The target is the ribosomal silencing factor RsfS from Spirochaetes bacterium RBG_16_67_19, a member of a protein family that keeps the two ribosomal subunits from joining. Its binding site combines a hydrophobic patch of β-sheet with neighboring loops and short stretches of helix.

Target sequence: MEDTARTDALAVARLLEEHRGEDVVVLDVGEAAGWTDYFVIATLASSVRRRGVLRAVGAYLEARDIPRLNPHRLQPEGEGWILLDCGRMVIHLMDPEARAFYELEKLWFRSQALYSSNSSRSSSSSSS

The starting design is a 64-residue helical minibinder: SLLERMEEVFRENMEEIVDMNESEVKRFVEEKLGREIDEREFRRNFGMILMKLLPLIREVMRRR

All structures and binding changes described here are computational predictions, not experimental observations.

On the target, Phe39, Trp81, Leu83, Val90 and His92 form the sheet patch, with Trp35 and Asp85 at its edge and a loop running from Leu69 to Pro76 alongside. The binder lays its third helix across this surface, while residues 17 to 24, around the turn between its first two helices, meet the loop. Each mutant is compared with the baseline, the best design so far, which is initially the starting design.

The Phe46Ile mutant is predicted to bind the target less tightly than the baseline. In the binder's third helix, Phe46 rests against target Leu74, Gln75 and Pro76, whereas isoleucine only grazes Pro76. Both side chains are hydrophobic, so the likely difference is shape: a broad ring covers a stretch of loop that a shorter, branched group cannot.

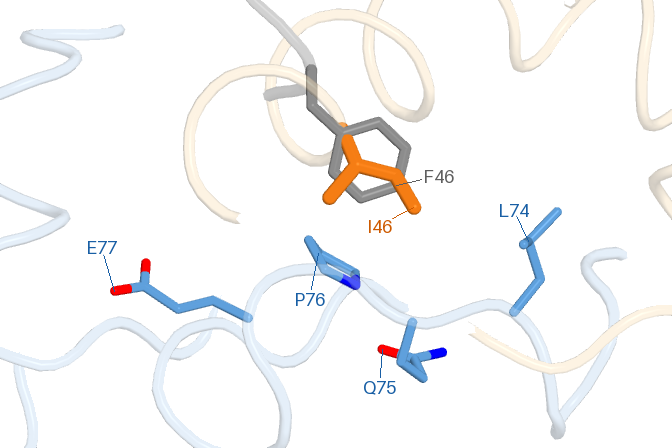
Phe46Ile beside target Leu74, Gln75, Pro76 and Glu77, with the old side chain gray, the new one orange and target residues blue. Only one of the repeated predictions is pictured each time, with dashes for its possible hydrogen bonds; only those that persist from model to model count as bonds in the text.

All told, Ile57Pro/Arg58Ala is expected to bind far more weakly. In the baseline, binder Ile57 contacts target Pro71. Its neighbor Arg58 lies against target Trp35, Leu69 and Gly87, hydrogen bonds to the backbones of Trp35 and Gly87, and forms a salt bridge with Asp85. The mutant cannot be placed reliably on the target. Proline may disrupt the third helix and alanine cannot supply arginine's bonds, but their effects are not separable here.

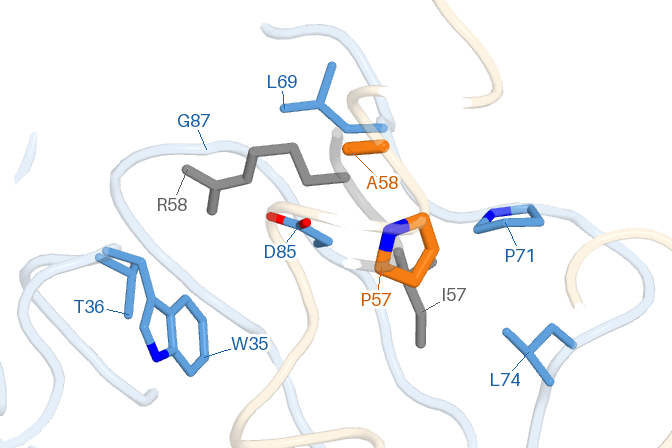
Ile57Pro/Arg58Ala near target Trp35, Leu69, Pro71, Asp85 and Gly87.

For Glu22Leu, the predicted verdict is an impaired binder. Glu22, in the binder's second helix, hydrogen bonds to the backbone of target Glu77 and Gly78. These residues begin a short helix, where exposed amide groups typically welcome a carboxylate. Leucine cannot accept such bonds and merely brushes target Arg73 and Gln75. Binder Leu54 also loses touch with target Val90.

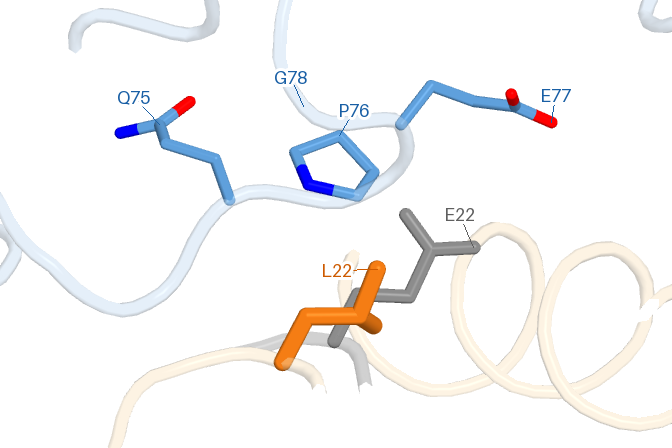
Glu22Leu beside target Gln75, Pro76, Glu77 and Gly78.

The computed affinity of Glu24Gln is about the same as that of the baseline. The salt bridge from Glu24, also in the second helix, to target Arg73 becomes a hydrogen bond. A neutral partner of similar length apparently serves this arginine about as well. With no clear gain, the baseline keeps Glu24.

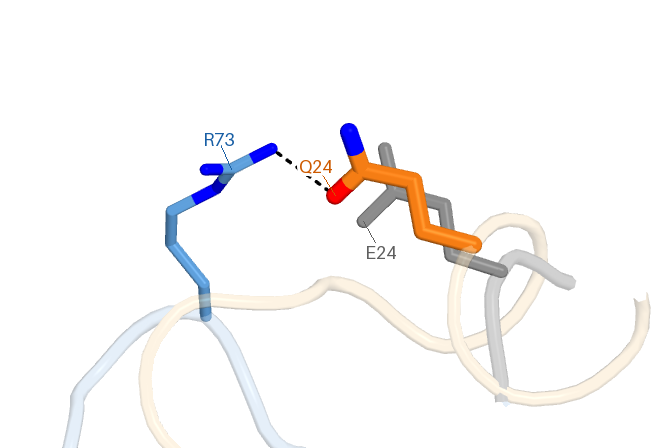
Glu24Gln with target Arg73.

Against the baseline, Arg58Lys/Met61Ile loses heavily on predicted affinity. Binder Arg58 ordinarily bridges target Trp35, Asp85 and Gly87, and Met61, near the end of the third helix, touches target Pro71. No dependable binding arrangement emerges for the mutant. Lysine keeps the positive charge but lacks the flat guanidinium group that can donate hydrogen bonds to several partners. That may matter, although the substitution at 61 could also contribute.

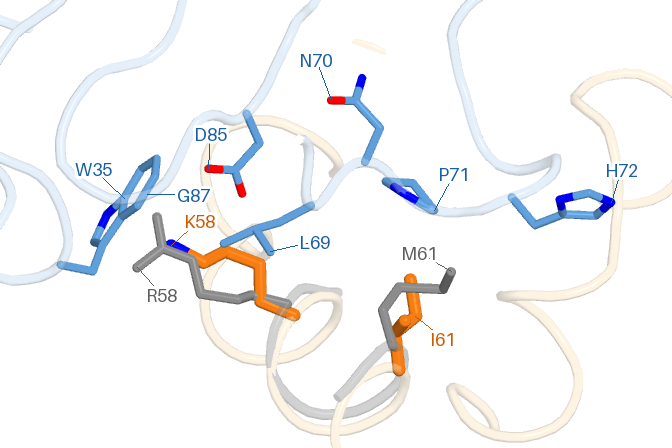
Arg58Lys/Met61Ile near target Trp35, Leu69, Pro71, Asp85 and Gly87.

The Arg58Met mutant is predicted to bind much less tightly than the baseline. Methionine resembles the long, flexible stem of arginine, but it can neither pair with target Asp85 nor donate hydrogen bonds to the backbones of Trp35 and Gly87. This single substitution leaves the binder's position uncertain, which suggests that the polar tip of Arg58 anchors the interface.

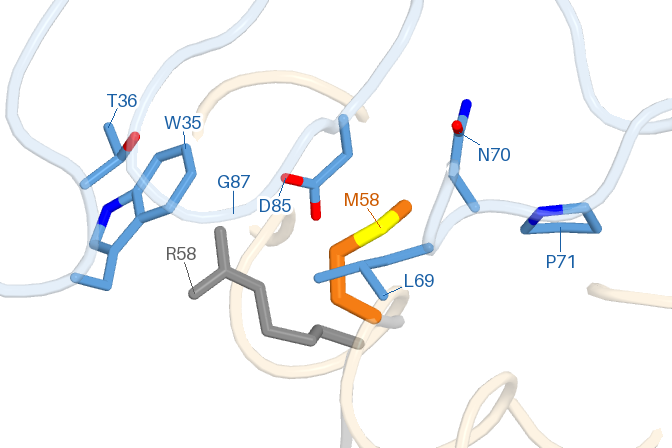
Arg58Met laid onto the baseline's pose, near target Trp35, Leu69, Asp85 and Gly87.

Overall, Leu50Ala is expected to bind far more weakly. Binder Leu50 lies one helical turn from Phe46 and covers the same target residues, Leu74, Gln75 and Pro76. With alanine, the complex has no well-defined geometry. A methyl group suits a helix but probably leaves a gap where leucine supported the target loop.

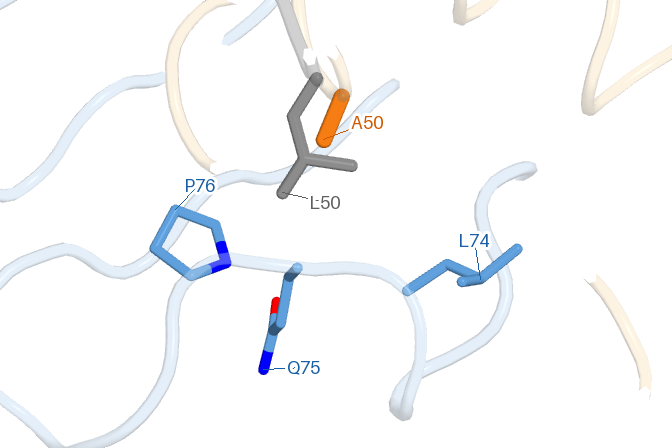
Leu50Ala beside target Leu74, Gln75 and Pro76.

The computed verdict on Arg58Phe is a severely impaired binder. A phenyl ring might in principle lie against target Trp35 and Leu69, as arginine does, yet the mutant finds no convincing fit. Like methionine, phenylalanine offers nothing to target Asp85 or the nearby backbone carbonyls, so hydrophobic bulk appears to be no replacement for those bonds.

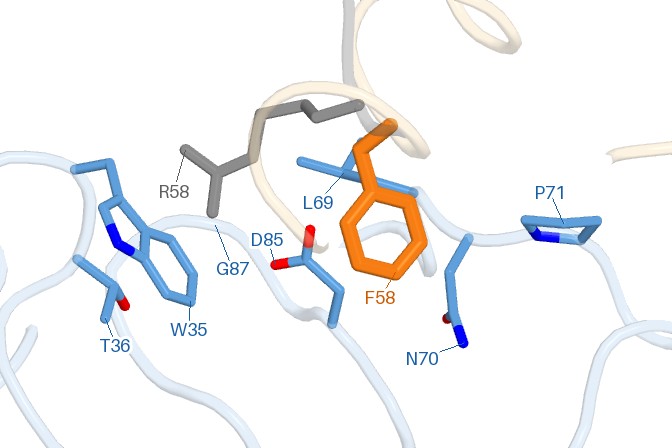
Arg58Phe laid onto the baseline's pose, near target Trp35, Leu69, Asp85 and Gly87.

The modelled affinity of Met51Leu is higher than that of the baseline. From the middle of the third helix, Met51 reaches target Phe39, Trp81 and His92 on the sheet. Leucine keeps the Phe39 contact and, in this model, meets Trp108 in place of the other two. The contacts alone do not explain the gain, though a less flexible hydrophobic side chain may cost less to immobilize among aromatic rings. This mutant becomes the baseline.

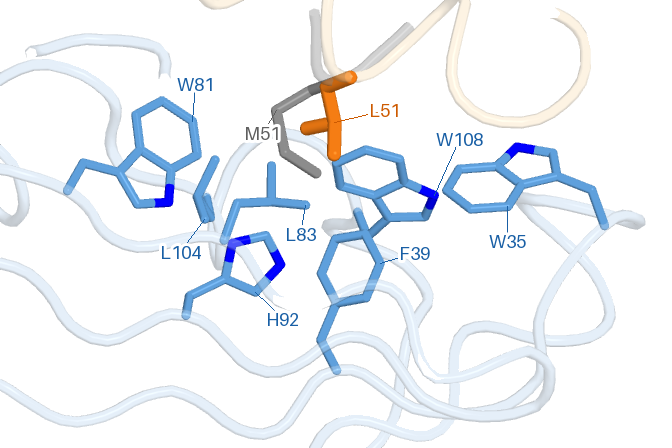
Met51Leu among target Trp35, Phe39, Trp81, Leu83, His92, Leu104 and Trp108.

Set against that baseline, Asp19Glu/Lys52Arg wins on predicted affinity by a wide margin. Residue 19, at the end of the binder's first helix, hydrogen bonds to target Arg73 through its backbone both before and after. Residue 52, in the third helix, has no consistent target contact as either lysine or arginine.

The new contacts arise elsewhere in the third helix: binder Arg43 touches target Gly78, Arg44 gains a backbone hydrogen bond to Tyr102, and Met48 meets Trp81. Both substitutions preserve charge and may subtly alter how the binder sits, but the mechanism is unclear and neither can be credited alone. Both join Leu51 in the new baseline.

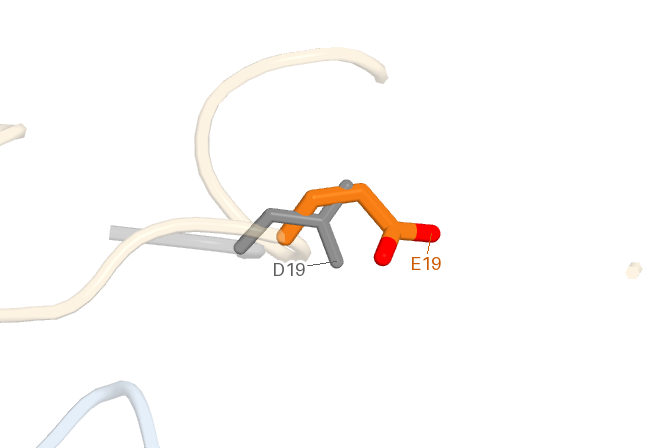
The Asp19Glu substitution, with no target residue close enough to be drawn.

The Leu54Tyr/Arg58Tyr mutant is predicted to bind much less tightly than the baseline. Binder Leu54 fits among target Trp35, Leu83, Asp85 and Val90, one turn from Arg58. With two tyrosines, no reliable complex is obtained. A large ring could crowd the pocket at 54, but the loss of Arg58 may be enough to explain the result, so the tolerance of position 54 remains unknown.

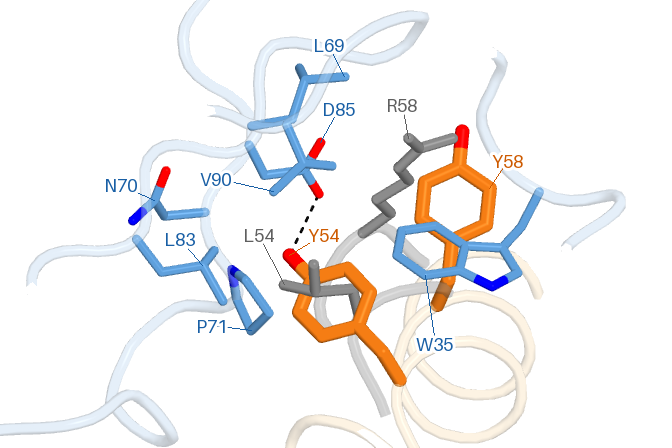
Leu54Tyr/Arg58Tyr near target Trp35, Leu69, Leu83, Asp85 and Val90.

Taken together, Asn21Tyr/Arg43Asn is expected to bind far more weakly. Residue 21, in the loop after the binder's first helix, contacts target Arg73 as either asparagine or tyrosine. In the current baseline, binder Arg43 lies against target Gly78 and Glu79, forming a salt bridge with Glu79 and a backbone hydrogen bond to Tyr102. Asparagine keeps the packing but neither bond.

Binder Glu24 also loses its salt bridge to Arg73, while Phe46 and Met48 part from target Gln75 and Trp81, respectively. The interface seems to loosen broadly, and either substitution could be responsible.

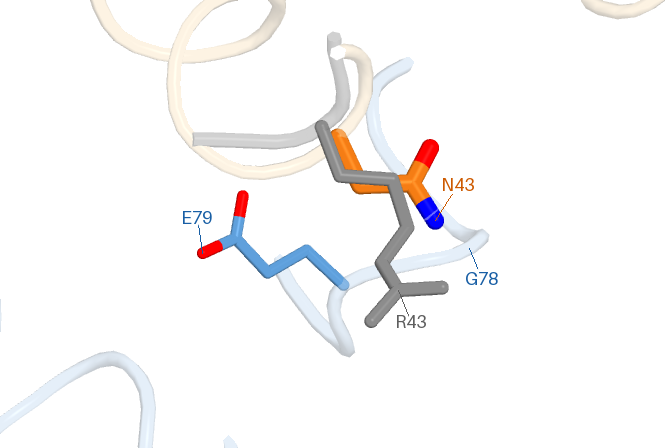
Arg43Asn beside target Gly78 and Glu79.

For Asn21Asp, the prediction is an impaired binder. Aspartate retains the contact with target Arg73 and adds a salt bridge to it, but the bridge between binder Arg43 and target Glu79 disappears. Since Arg73 already pairs with binder Glu24, a further acid may add little. A new ion pair has to be weighed against what changes elsewhere.

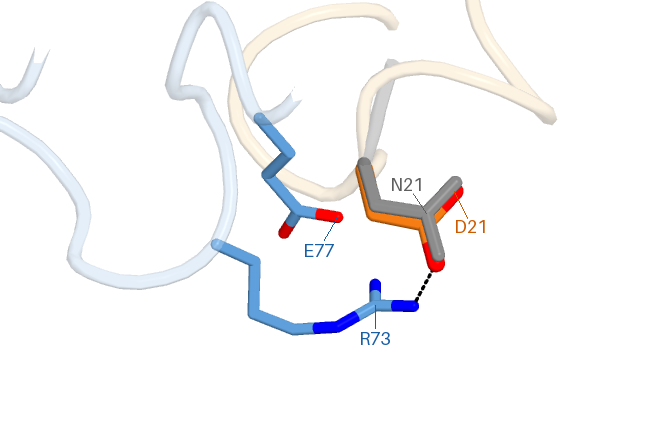
Asn21Asp near target Arg73 and Glu77.

The computed affinity of Met48Tyr/Arg58Leu is far lower than that of the baseline. Binder Met48 normally nestles against target Trp81, Tyr102 and Leu107, and Arg58 holds the region around Asp85. The mutant's placement is too uncertain to assign new contacts. Leucine lacks the polar tip at 58, as methionine and phenylalanine do, so the result says little about tyrosine at 48.

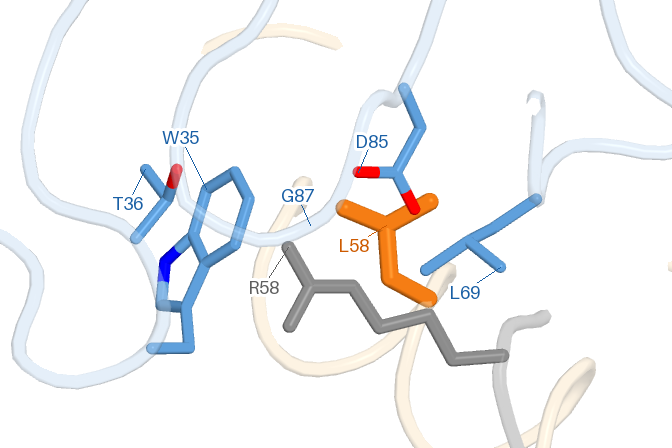
Arg58Leu near target Trp35, Thr36, Leu69, Asp85 and Gly87.

Against the baseline, Ile57Met loses on predicted affinity. Binder Ile57 rests on target Asn70 and Pro71. Methionine keeps Pro71 but exchanges Asn70 for Leu74, and binder Arg40 gains a salt bridge with target Glu97. These contacts give no clear reason for the loss, although the compact isoleucine may fit the loop more snugly.

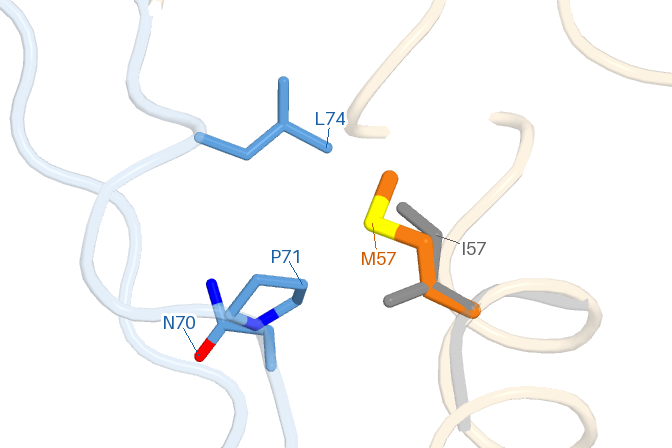
Ile57Met beside target Asn70, Pro71 and Leu74.

The Glu22Ser mutant is predicted to bind much less tightly than the baseline. Serine gives up the hydrogen bonds to the backbone of target Glu77 and Gly78 and only skims Arg73 and Gln75. Binder Arg43 also loses its bridge to target Glu79, and Met48 its contact with Trp81. Leucine at 22 has no acceptor and serine is probably too short, so this position seems to need both polarity and reach.

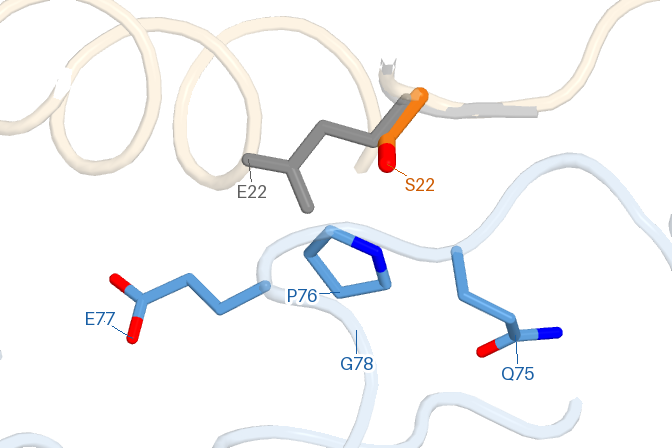
Glu22Ser beside target Gln75, Pro76, Glu77 and Gly78.

All told, Glu24Lys/Arg43Leu is expected to bind more weakly. Lysine at 24 brings a like charge to the former partner, target Arg73, and makes no lasting target contact. Binder Asn21 loses Arg73 as well. Leucine at 43 retains the packing on target Gly78 and Glu79 and the backbone bond to Tyr102, but not the salt bridge. Two ion pairs vanish together, so neither substitution can be assigned the loss alone.

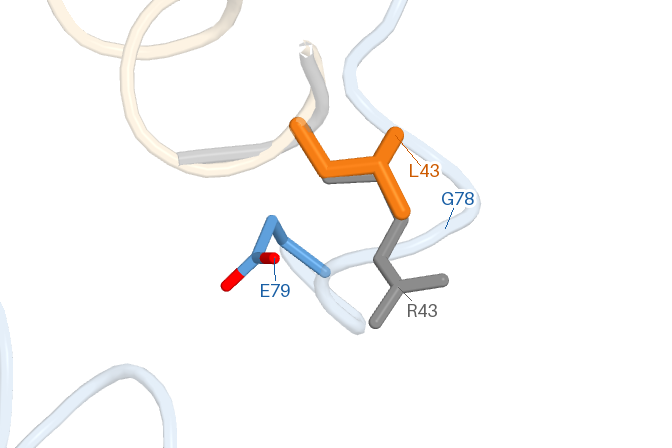
Arg43Leu beside target Gly78 and Glu79.

The best design is therefore Asp19Glu/Met51Leu/Lys52Arg, which is predicted to bind far more strongly than the starting design and has a confidently modelled interface. In this complex, binder Leu51 contacts target Phe39, Trp81, Leu83 and His92.

Final sequence: SLLERMEEVFRENMEEIVEMNESEVKRFVEEKLGREIDEREFRRNFGMILLRLLPLIREVMRRR

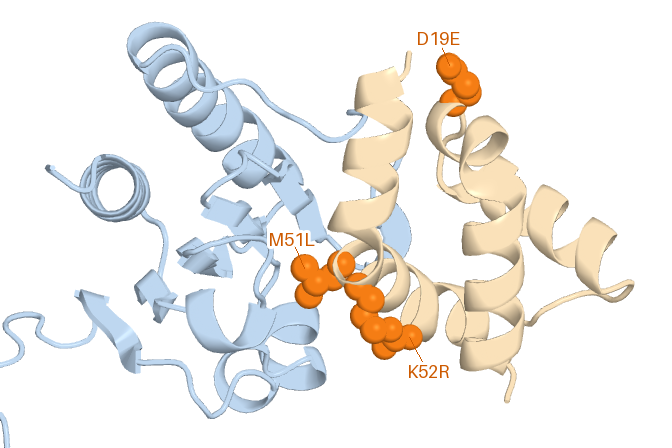
The final complex, with the target pale blue, the binder pale orange and the side chains that differ from the start as orange spheres.

For this target, the predictions favor a helix with hydrophobic side chains along one face and precisely placed polar anchors. Binder position 58 calls for arginine, which links target Asp85 with the backbones of Trp35 and Gly87. Position 22 favors glutamate reaching the backbone of target Glu77 and Gly78. Between these anchors, binder Phe46 and Leu50 supply the bulk to cover target Leu74 to Pro76, Ile57 fits against Pro71, and leucine is preferred to methionine at 51 over the sheet. Binder Met48 and Leu54 complete this face, though neither is tested alone.

Target Arg73 accepts either glutamate or glutamine at binder position 24. Arginine at 43, facing target Glu79, and the pair Glu19 and Arg52 are worth keeping on the evidence of double mutants. The predictions argue against replacing Arg58 or Glu22, shrinking the side chains at 46 and 50, putting methionine at 57, or adding an acid at 21 simply to gain another salt bridge.